The starting design is a 68-residue minibinder that lays two helices against the large ribosomal subunit protein uL13 from the Parcubacteria group. Every structure here is modeled, so each effect on binding is a prediction, not a measurement.

Target sequence: MKNETKKEVIRIDAKNKTLGRLATEIALVLQGKNRPDYAPNKEPNNVVIISNAKRMKITGNKMEDKTYFRHSGYIGNDKHIPMSKIFEKNPGDILRYAVNGMLPKNRLRAKHMKRLKFD

Starting binder sequence: GPEEREARKREIVRRGRRGRQAAIDMLRAAGIEFSEAAIRREFRRALREALEDLGYDADSDFLDRYLQ

Structure prediction before any mutation:
Amino acid sequence: MKNETKKEVIRIDAKNKTLGRLATEIALVLQGKNRPDYAPNKEPNNVVIISNAKRMKITGNKMEDKTYFRHSGYIGNDKHIPMSKIFEKNPGDILRYAVNGMLPKNRLRAKHMKRLKFD
Amino acid sequence: GPEEREARKREIVRRGRRGRQAAIDMLRAAGIEFSEAAIRREFRRALREALEDLGYDADSDFLDRYLQ
């Protein structure tokens, strides 16, 4: 069977898409919802690649993603990098956190997350 | 069976709620401005659409009960 073991690469463009839509779709695709051999107890052989993660739409942002560092309401992180700088360095981390929460808490979760990549 | 499908439907939504909260927590930690009400609405819409794509019936009463 020519397609049963091939790694499927699935590309999702995050530009202008909302966080909820992206996280929901990514979580289901990592679990194999879009494959003909989908089975709930089987790890899919796919890779999900997200492009334009920093252009993801954060609903309710008054400044449209202009700058996050001026809004540092954090506490207890005064001797380290501000949290807004963490997001600028790793713009996909919000998506990773959301997707990780949407996956079943089992041994496959870590394997699913390893198949999530960012351009 | 039908019982397994209903359990999976509820599980998808429960996990969606957990993912939403993780995203909100990360946005707050990063100091990013957002509307929590808007984030809740977009996750609700996305989960309803995903459930419908998977063949589930996900009306408003179901979502109100399991996606708080």

On the binder's first helix, Arg15 rests against target Met102, Leu103 and Pro104, while Arg18 hydrogen-bonds to the nearby target backbone. Farther along, Met26 and Leu27 meet a hydrophobic patch around target Ile94. A loop leads to the second helix, where binder Glu42 and Phe43 sit against target Leu19 and Gly20. This design is the first baseline.

## Round 1: Positions 43 and 47

Would you expect Phe43Tyr + Leu47Val to help this binder engage the target? No, the pair should hinder engagement severely.

Binder Phe43 lies against target Leu19, Gly20 and Ala23, while Leu47 only grazes target Thr24 and Met102. The variant has no reliable modeled placement. A hydroxyl may be costly on this nonpolar surface, and valine suits helices less than leucine does, but the effects cannot be separated.

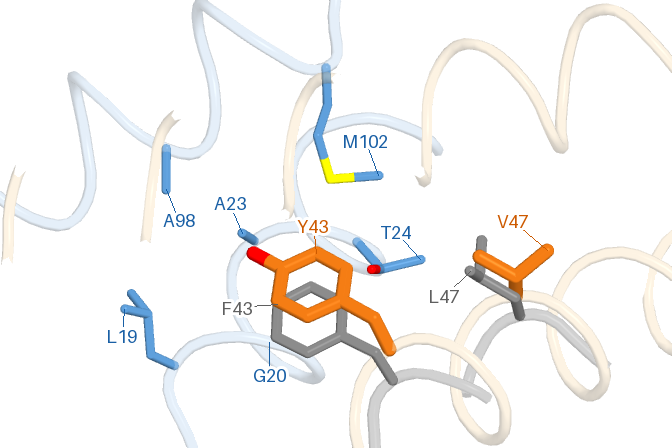
Phe43Tyr + Leu47Val, with old side chains in gray, new ones in orange, and target residues including Leu19, Gly20, Ala23 and Met102 in blue. Each close-up shows one of several predicted models, with close polar atoms joined by dashes; some don't hold up in repeat predictions, and the text doesn't count them.

## Round 2: Positions 15 and 43

How would Arg15Leu + Phe43Arg change the binder's engagement with the target? It is predicted to weaken engagement greatly.

Binder Arg15 covers target Met102 through Pro104, and Phe43 covers the patch around target Leu19. With both replaced, no convincing complex emerges. Putting a charge on that nonpolar patch is a plausible cause, though the shorter Leu15 could also contribute.

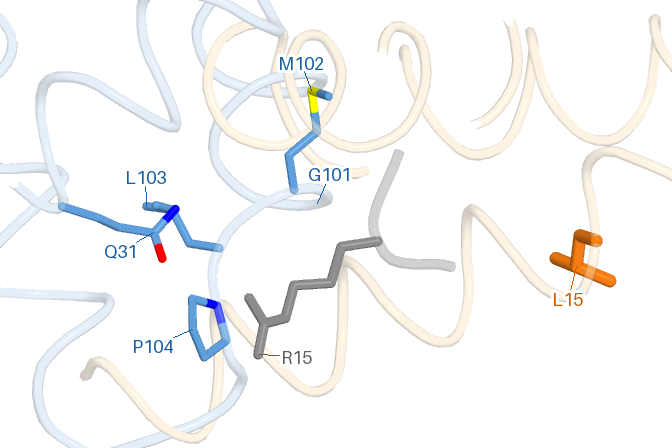
Arg15Leu, overlaid on the earlier pose, near target Gln31, Met102, Leu103 and Pro104.

## Round 3: Positions 18 and 42

Does Arg18Met + Glu42Ile strengthen binding to the target? No, predicted binding gets much weaker.

Binder Arg18 hydrogen-bonds to the backbone of target Gly101 and Leu103. Binder Glu42 bonds to target Thr59 and the backbone of target Leu19 and Gly20. Hydrophobic side chains cannot replace these bonds, which may be why the variant's position becomes uncertain.

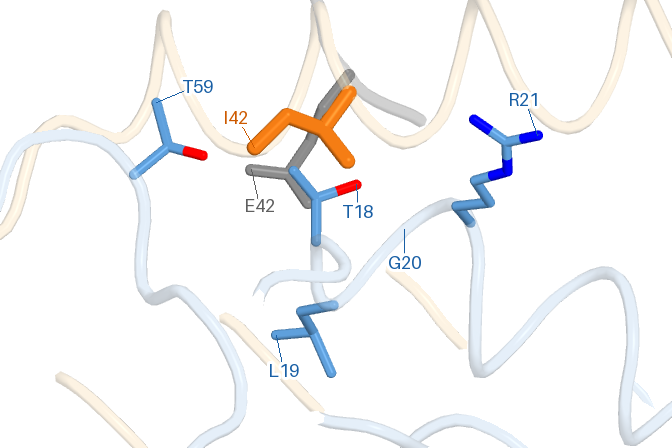
Glu42Ile, overlaid on the earlier pose, near target Thr18, Leu19, Gly20 and Thr59.

## Round 4: Positions 19 and 27

If the baseline acquires Gly19Ala + Leu27Asn, which direction would binding move? Downward, and a long way, by prediction.

Binder Gly19 skims target Ala98, Gly101 and Met102, and binder Leu27 nestles against target Ile58 and Ile94. The variant cannot be placed with confidence. The added methyl may crowd a close approach, or polar asparagine may be a poor partner for the isoleucines.

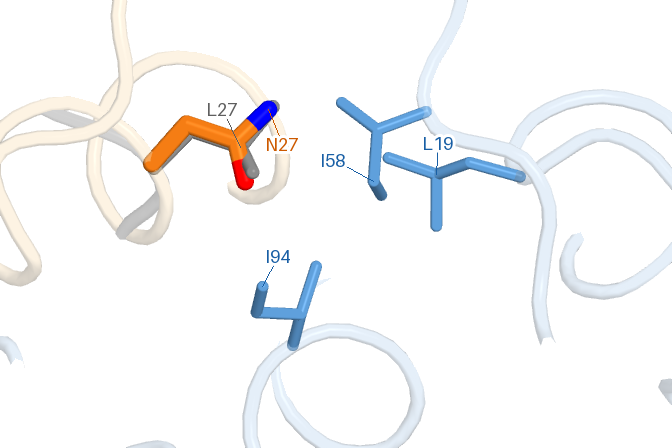
Leu27Asn, overlaid on the earlier pose, near target Leu19, Ile58 and Ile94.

## Round 5: Position 38

With a budget only for variants that improve binding, does Ala38Thr qualify? It doesn't; predicted binding drops sharply.

Binder Ala38 touches target Thr59, and this edit alone leaves no dependable bound arrangement. Threonine is larger and branches close to the backbone, so it may fit badly or unsettle the second helix.

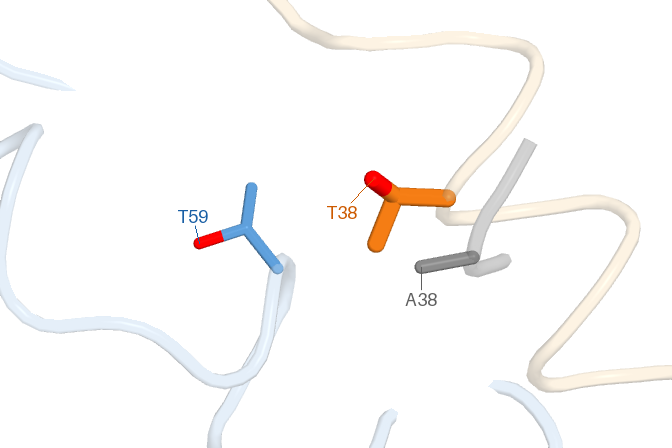
Ala38Thr beside target Thr59.

## Round 6: Position 31

Is the Gly31Asn variant a poorer binder than the baseline? No, it is predicted to be a better one.

In the binder's loop, Gly31 has no consistent partner, whereas Asn31 reaches target Tyr68. Elsewhere, binder Ala46 loses contact with target Arg21. The gain could come from the new contact or from a less flexible loop. Gly31Asn joins the baseline.

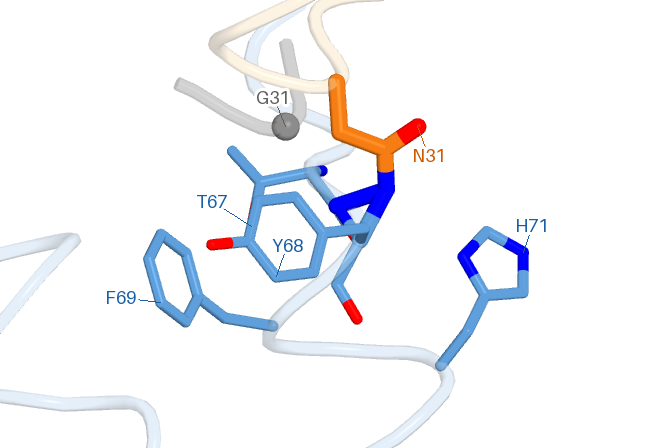
Gly31Asn near target Thr67, Tyr68, Phe69 and His71.

## Round 7: Positions 15 and 42

Would you expect Arg15Glu + Glu42Asp to help the binder engage the target? Yes, the prediction is that it helps.

Binder Arg15 hydrogen-bonds to the backbone of target Met102. Glu15 trades that for a hydrogen bond to target Gln31 and a salt bridge with target Lys33, still touching target Met102 and Pro104. Binder Asp42 keeps the bond to the target Gly20 backbone but bonds to target Thr18 in place of Thr59.

Binder Glu11 also pairs with target Lys33 and binder Ile12 meets target Leu28, while binder Arg18 leaves the like-charged target Lys105. Better charge matching may explain the gain, but neither edit is tested alone. Both join the baseline.

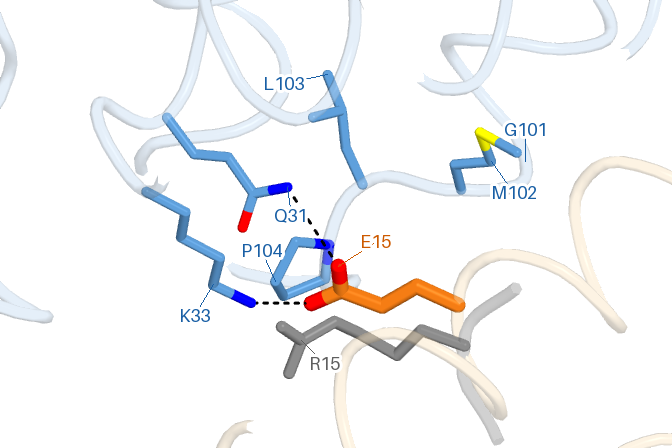
Arg15Glu near target Gln31, Lys33, Met102 and Pro104.

## Round 8: Positions 31 and 42

How would Asn31Gly + Asp42Glu change engagement? It weakens modeled engagement greatly.

In this baseline, binder Asn31 only brushes target Arg70, and Gly31 similarly brushes target Tyr68 and Met83. Binder Glu42 retains the aspartate's hydrogen bonds to target Thr18 and Gly20, but binder Met26 loses target Met83 and Phe87. The longer acid may alter how the binder sits, although the loop edit could share the blame.

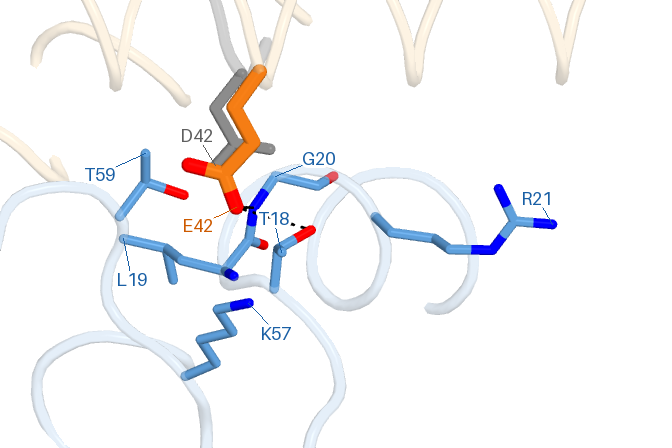
Asp42Glu near target Thr18, Leu19, Gly20 and Thr59.

## Round 9: Position 4

Does Glu4Ala strengthen binding? No, predicted binding stays about the same.

Near the start of the binder's first helix, neither glutamate nor alanine makes a lasting contact with the target, so there seems little to gain or lose. The baseline keeps Glu4.

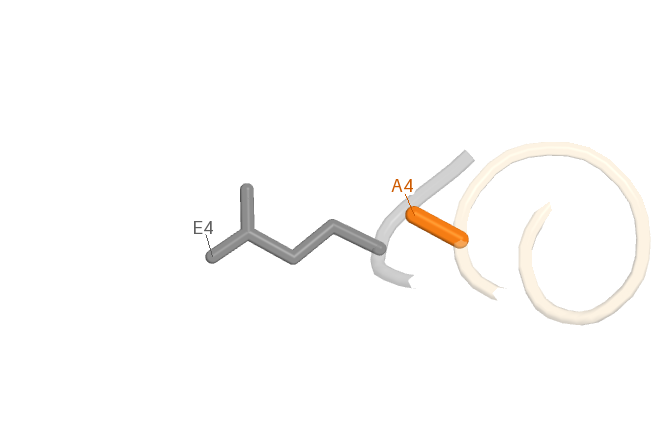
Glu4Ala, with no target residue close enough to draw.

## Round 10: Positions 18 and 39

If the baseline acquires Arg18His + Ile39Val, which way would binding move? Steeply downward, according to the prediction.

Binder Arg18 hydrogen-bonds to the backbone of target Gly101 and Met102, and binder Ile39 leans on target Thr59. Neither shorter replacement holds a contact. The binder shifts, and its Glu11 and Glu15 lose their respective links to target Lys33 and Gln31. Reach appears to matter at one or both edited positions.

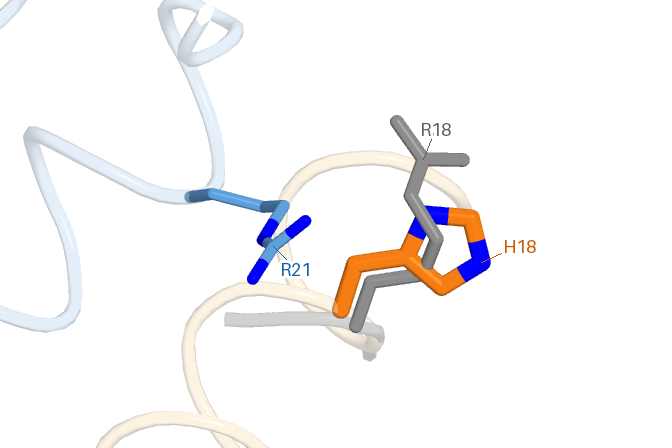
Arg18His near target Arg21, with the old binder overlaid on the new pose.

## Round 11: Positions 10 and 31

If only improvements earn a place, does Arg10Glu + Asn31Gly qualify? It doesn't; predicted binding is about flat.

Binder position 10 has no regular partner with either charge, and position 31 swaps a faint touch on target Arg70 for one on target Tyr68. Asn31 now looks dispensable, which points toward Asp42Glu as the trouble in round 8 without proving it. The baseline is unchanged.

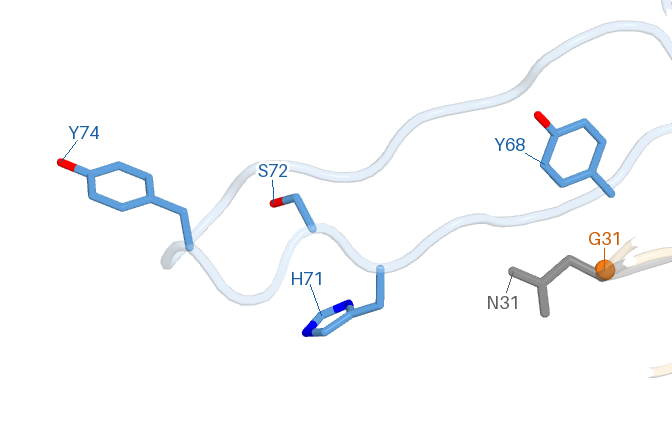
Asn31Gly near target Tyr68, His71, Ser72 and Tyr74.

## Round 12: Position 20

Is the Arg20Phe variant a poorer binder than the baseline? Yes, it is predicted to be far poorer.

Neither side chain at this first-helix position engages the target steadily. Binder Ala22 gains contact with target Tyr97, and binder Ile39 loses target Thr59, but these small changes do not explain so large a drop.

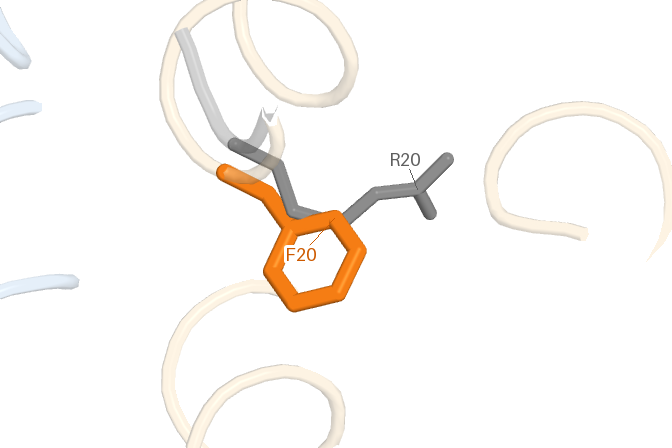
Arg20Phe, with no target residue close enough to draw.

## Round 13: Position 15

Would you expect Glu15Ile to help the binder engage? No, it should hinder engagement badly.

Binder Glu15 combines polar bonds to target Gln31 and Lys33 with packing against target Met102 and Pro104. Isoleucine offers only nonpolar surface, and the variant finds no trustworthy placement. This single edit supports the inference that the carboxylate matters here.

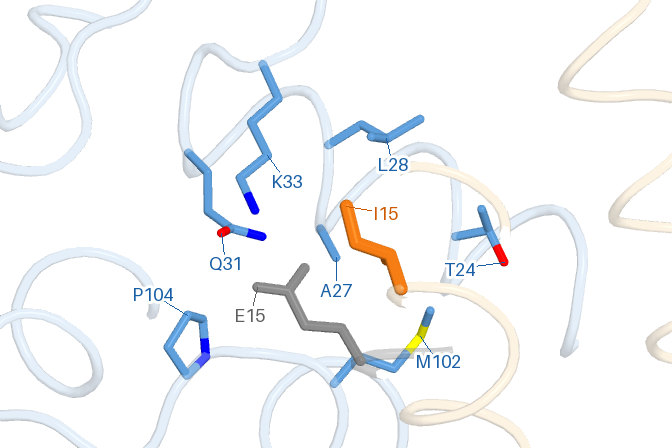
Glu15Ile near target Leu28, Gln31, Lys33, Met102 and Pro104.

## Round 14: Positions 33 and 43

How would Glu33Arg + Phe43Tyr change engagement? It is computed to weaken engagement drastically.

In the loop, binder Glu33 bonds to target Lys66 through its backbone, and arginine there might repel the lysine. Binder Phe43 fits against target Leu19, Gly20, Ala23 and Met102. As in round 1, the complex becomes poorly defined, which casts suspicion on Tyr43, though both variants carry a second edit.

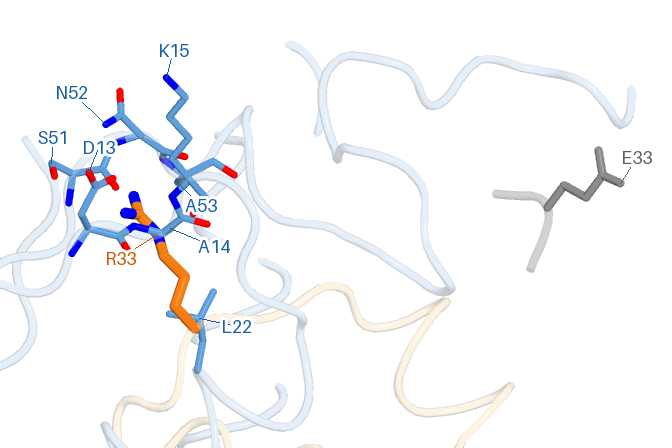
Glu33Arg, overlaid on the earlier pose, with target residues including Asp13, Lys15, Ser51 and Asn52.

## Round 15: Position 49

Does Glu49Gln strengthen binding? No, modeled binding remains much the same.

Binder Glu49 forms a salt bridge with target Arg21, which neutral glutamine gives up. Other contacts come and go: binder Ala23 gains target Leu19, for example, while binder Glu15 loses its bond to target Gln31. The bridge seems either minor or compensated for. Glu49 stays.

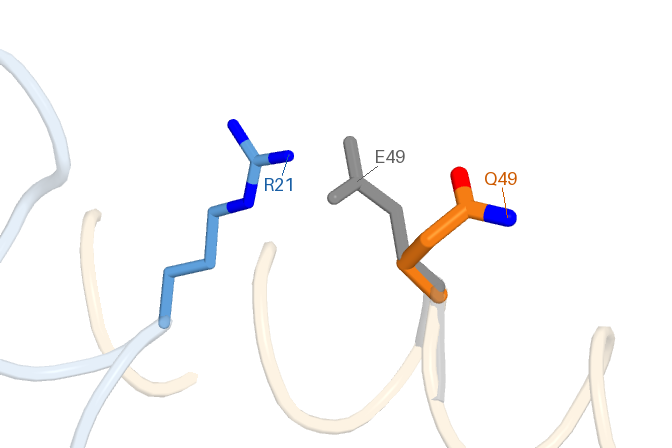
Glu49Gln beside target Arg21.

## Round 16: Positions 18 and 42

Suppose the baseline acquires Arg18Glu + Asp42Leu: where would binding go? It is expected to fall a long way.

Binder Arg18 bonds to the target backbone at Gly101 and Met102, and binder Asp42 bonds to target Thr18 and Gly20. Glutamate cannot donate hydrogen bonds as arginine does, and leucine's side chain cannot accept them. Either loss might explain why no clear binding mode remains, as in round 3.

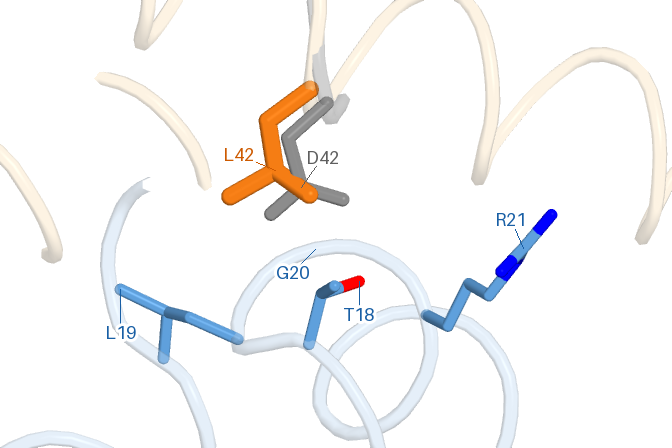
Asp42Leu, overlaid on the earlier pose, near target Thr18, Leu19, Gly20 and Arg21.

## Round 17: Positions 38 and 54

On a budget reserved for improvements, does Ala38Asp + Leu54Phe qualify? It doesn't; computed binding goes far down.

Binder Asp38 touches target Thr59 as alanine does. Binder Leu54 contacts target Asn34, and phenylalanine adds target Leu28 and Lys33. Yet binder Met26 loses target Met83, and binder Leu27 loses target Ile94. Extra bulk at either position may ease the first helix off its hydrophobic patch.

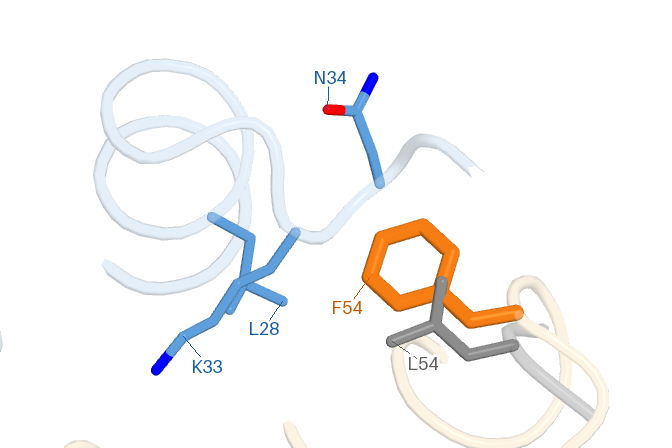
Leu54Phe near target Leu28, Lys33 and Asn34.

## Round 18: Position 43

Is the Phe43Leu variant a poorer binder than the baseline? Yes, much poorer by prediction.

Binder Phe43 spans target Leu19, Gly20, Ala23 and Met102, whereas the leucine variant has no credible docked position. Being hydrophobic seems insufficient here; the broad, flat ring probably suits the surface left by the target's small glycine and alanine.

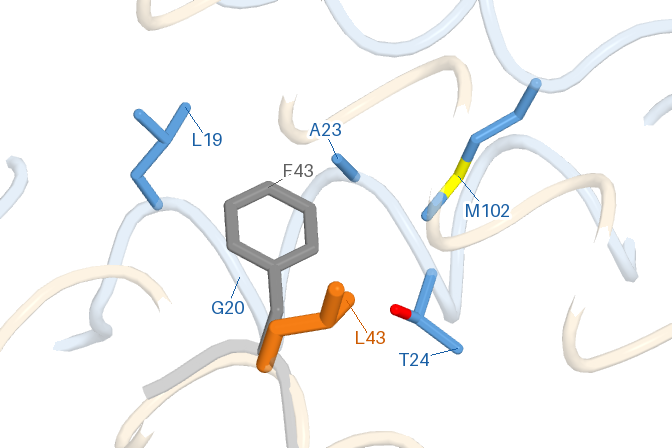
Phe43Leu, overlaid on the earlier pose, near target Leu19, Gly20, Ala23 and Met102.

## The resulting design

The best design overall carries Arg15Glu + Gly31Asn + Glu42Asp, from rounds 6 and 7. It is predicted to bind far better than the start, and its interface is modeled with confidence.

Final binder sequence: GPEEREARKREIVREGRRGRQAAIDMLRAANIEFSEAAIRRDFRRALREALEDLGYDADSDFLDRYLQ

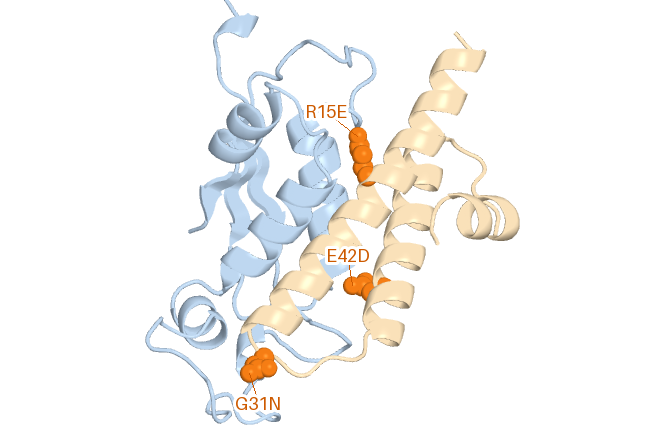
The whole final complex, with the target in pale blue, the binder in pale orange, and side chains that differ from the start as orange spheres.

## What this target wants

On the binder's first helix, the predictions favor glutamate at 15, facing target Gln31 and Lys33 with support from binder Glu11. They also favor keeping Arg18, a long hydrogen-bond donor to the target backbone, although it is only ever changed alongside another residue. Hydrophobic Met26 and Leu27 cover the patch around target Ile94, and several poorer variants loosen that packing.

On the second helix, the predictions favor small alanine at 38 against target Thr59, a short acid at 42 beside target Thr18 and Gly20, and phenylalanine at 43. Binder positions 4, 10 and 49 tolerate the edits tried, and Asn31 helps at first but later appears optional.

The predictions argue against trading the polar side chains at binder positions 15, 18 and 42 for hydrophobic ones, enlarging position 38, or replacing Phe43 even with a close relative. They also disfavor Arg20Phe, so a position without target contacts is not automatically free to change.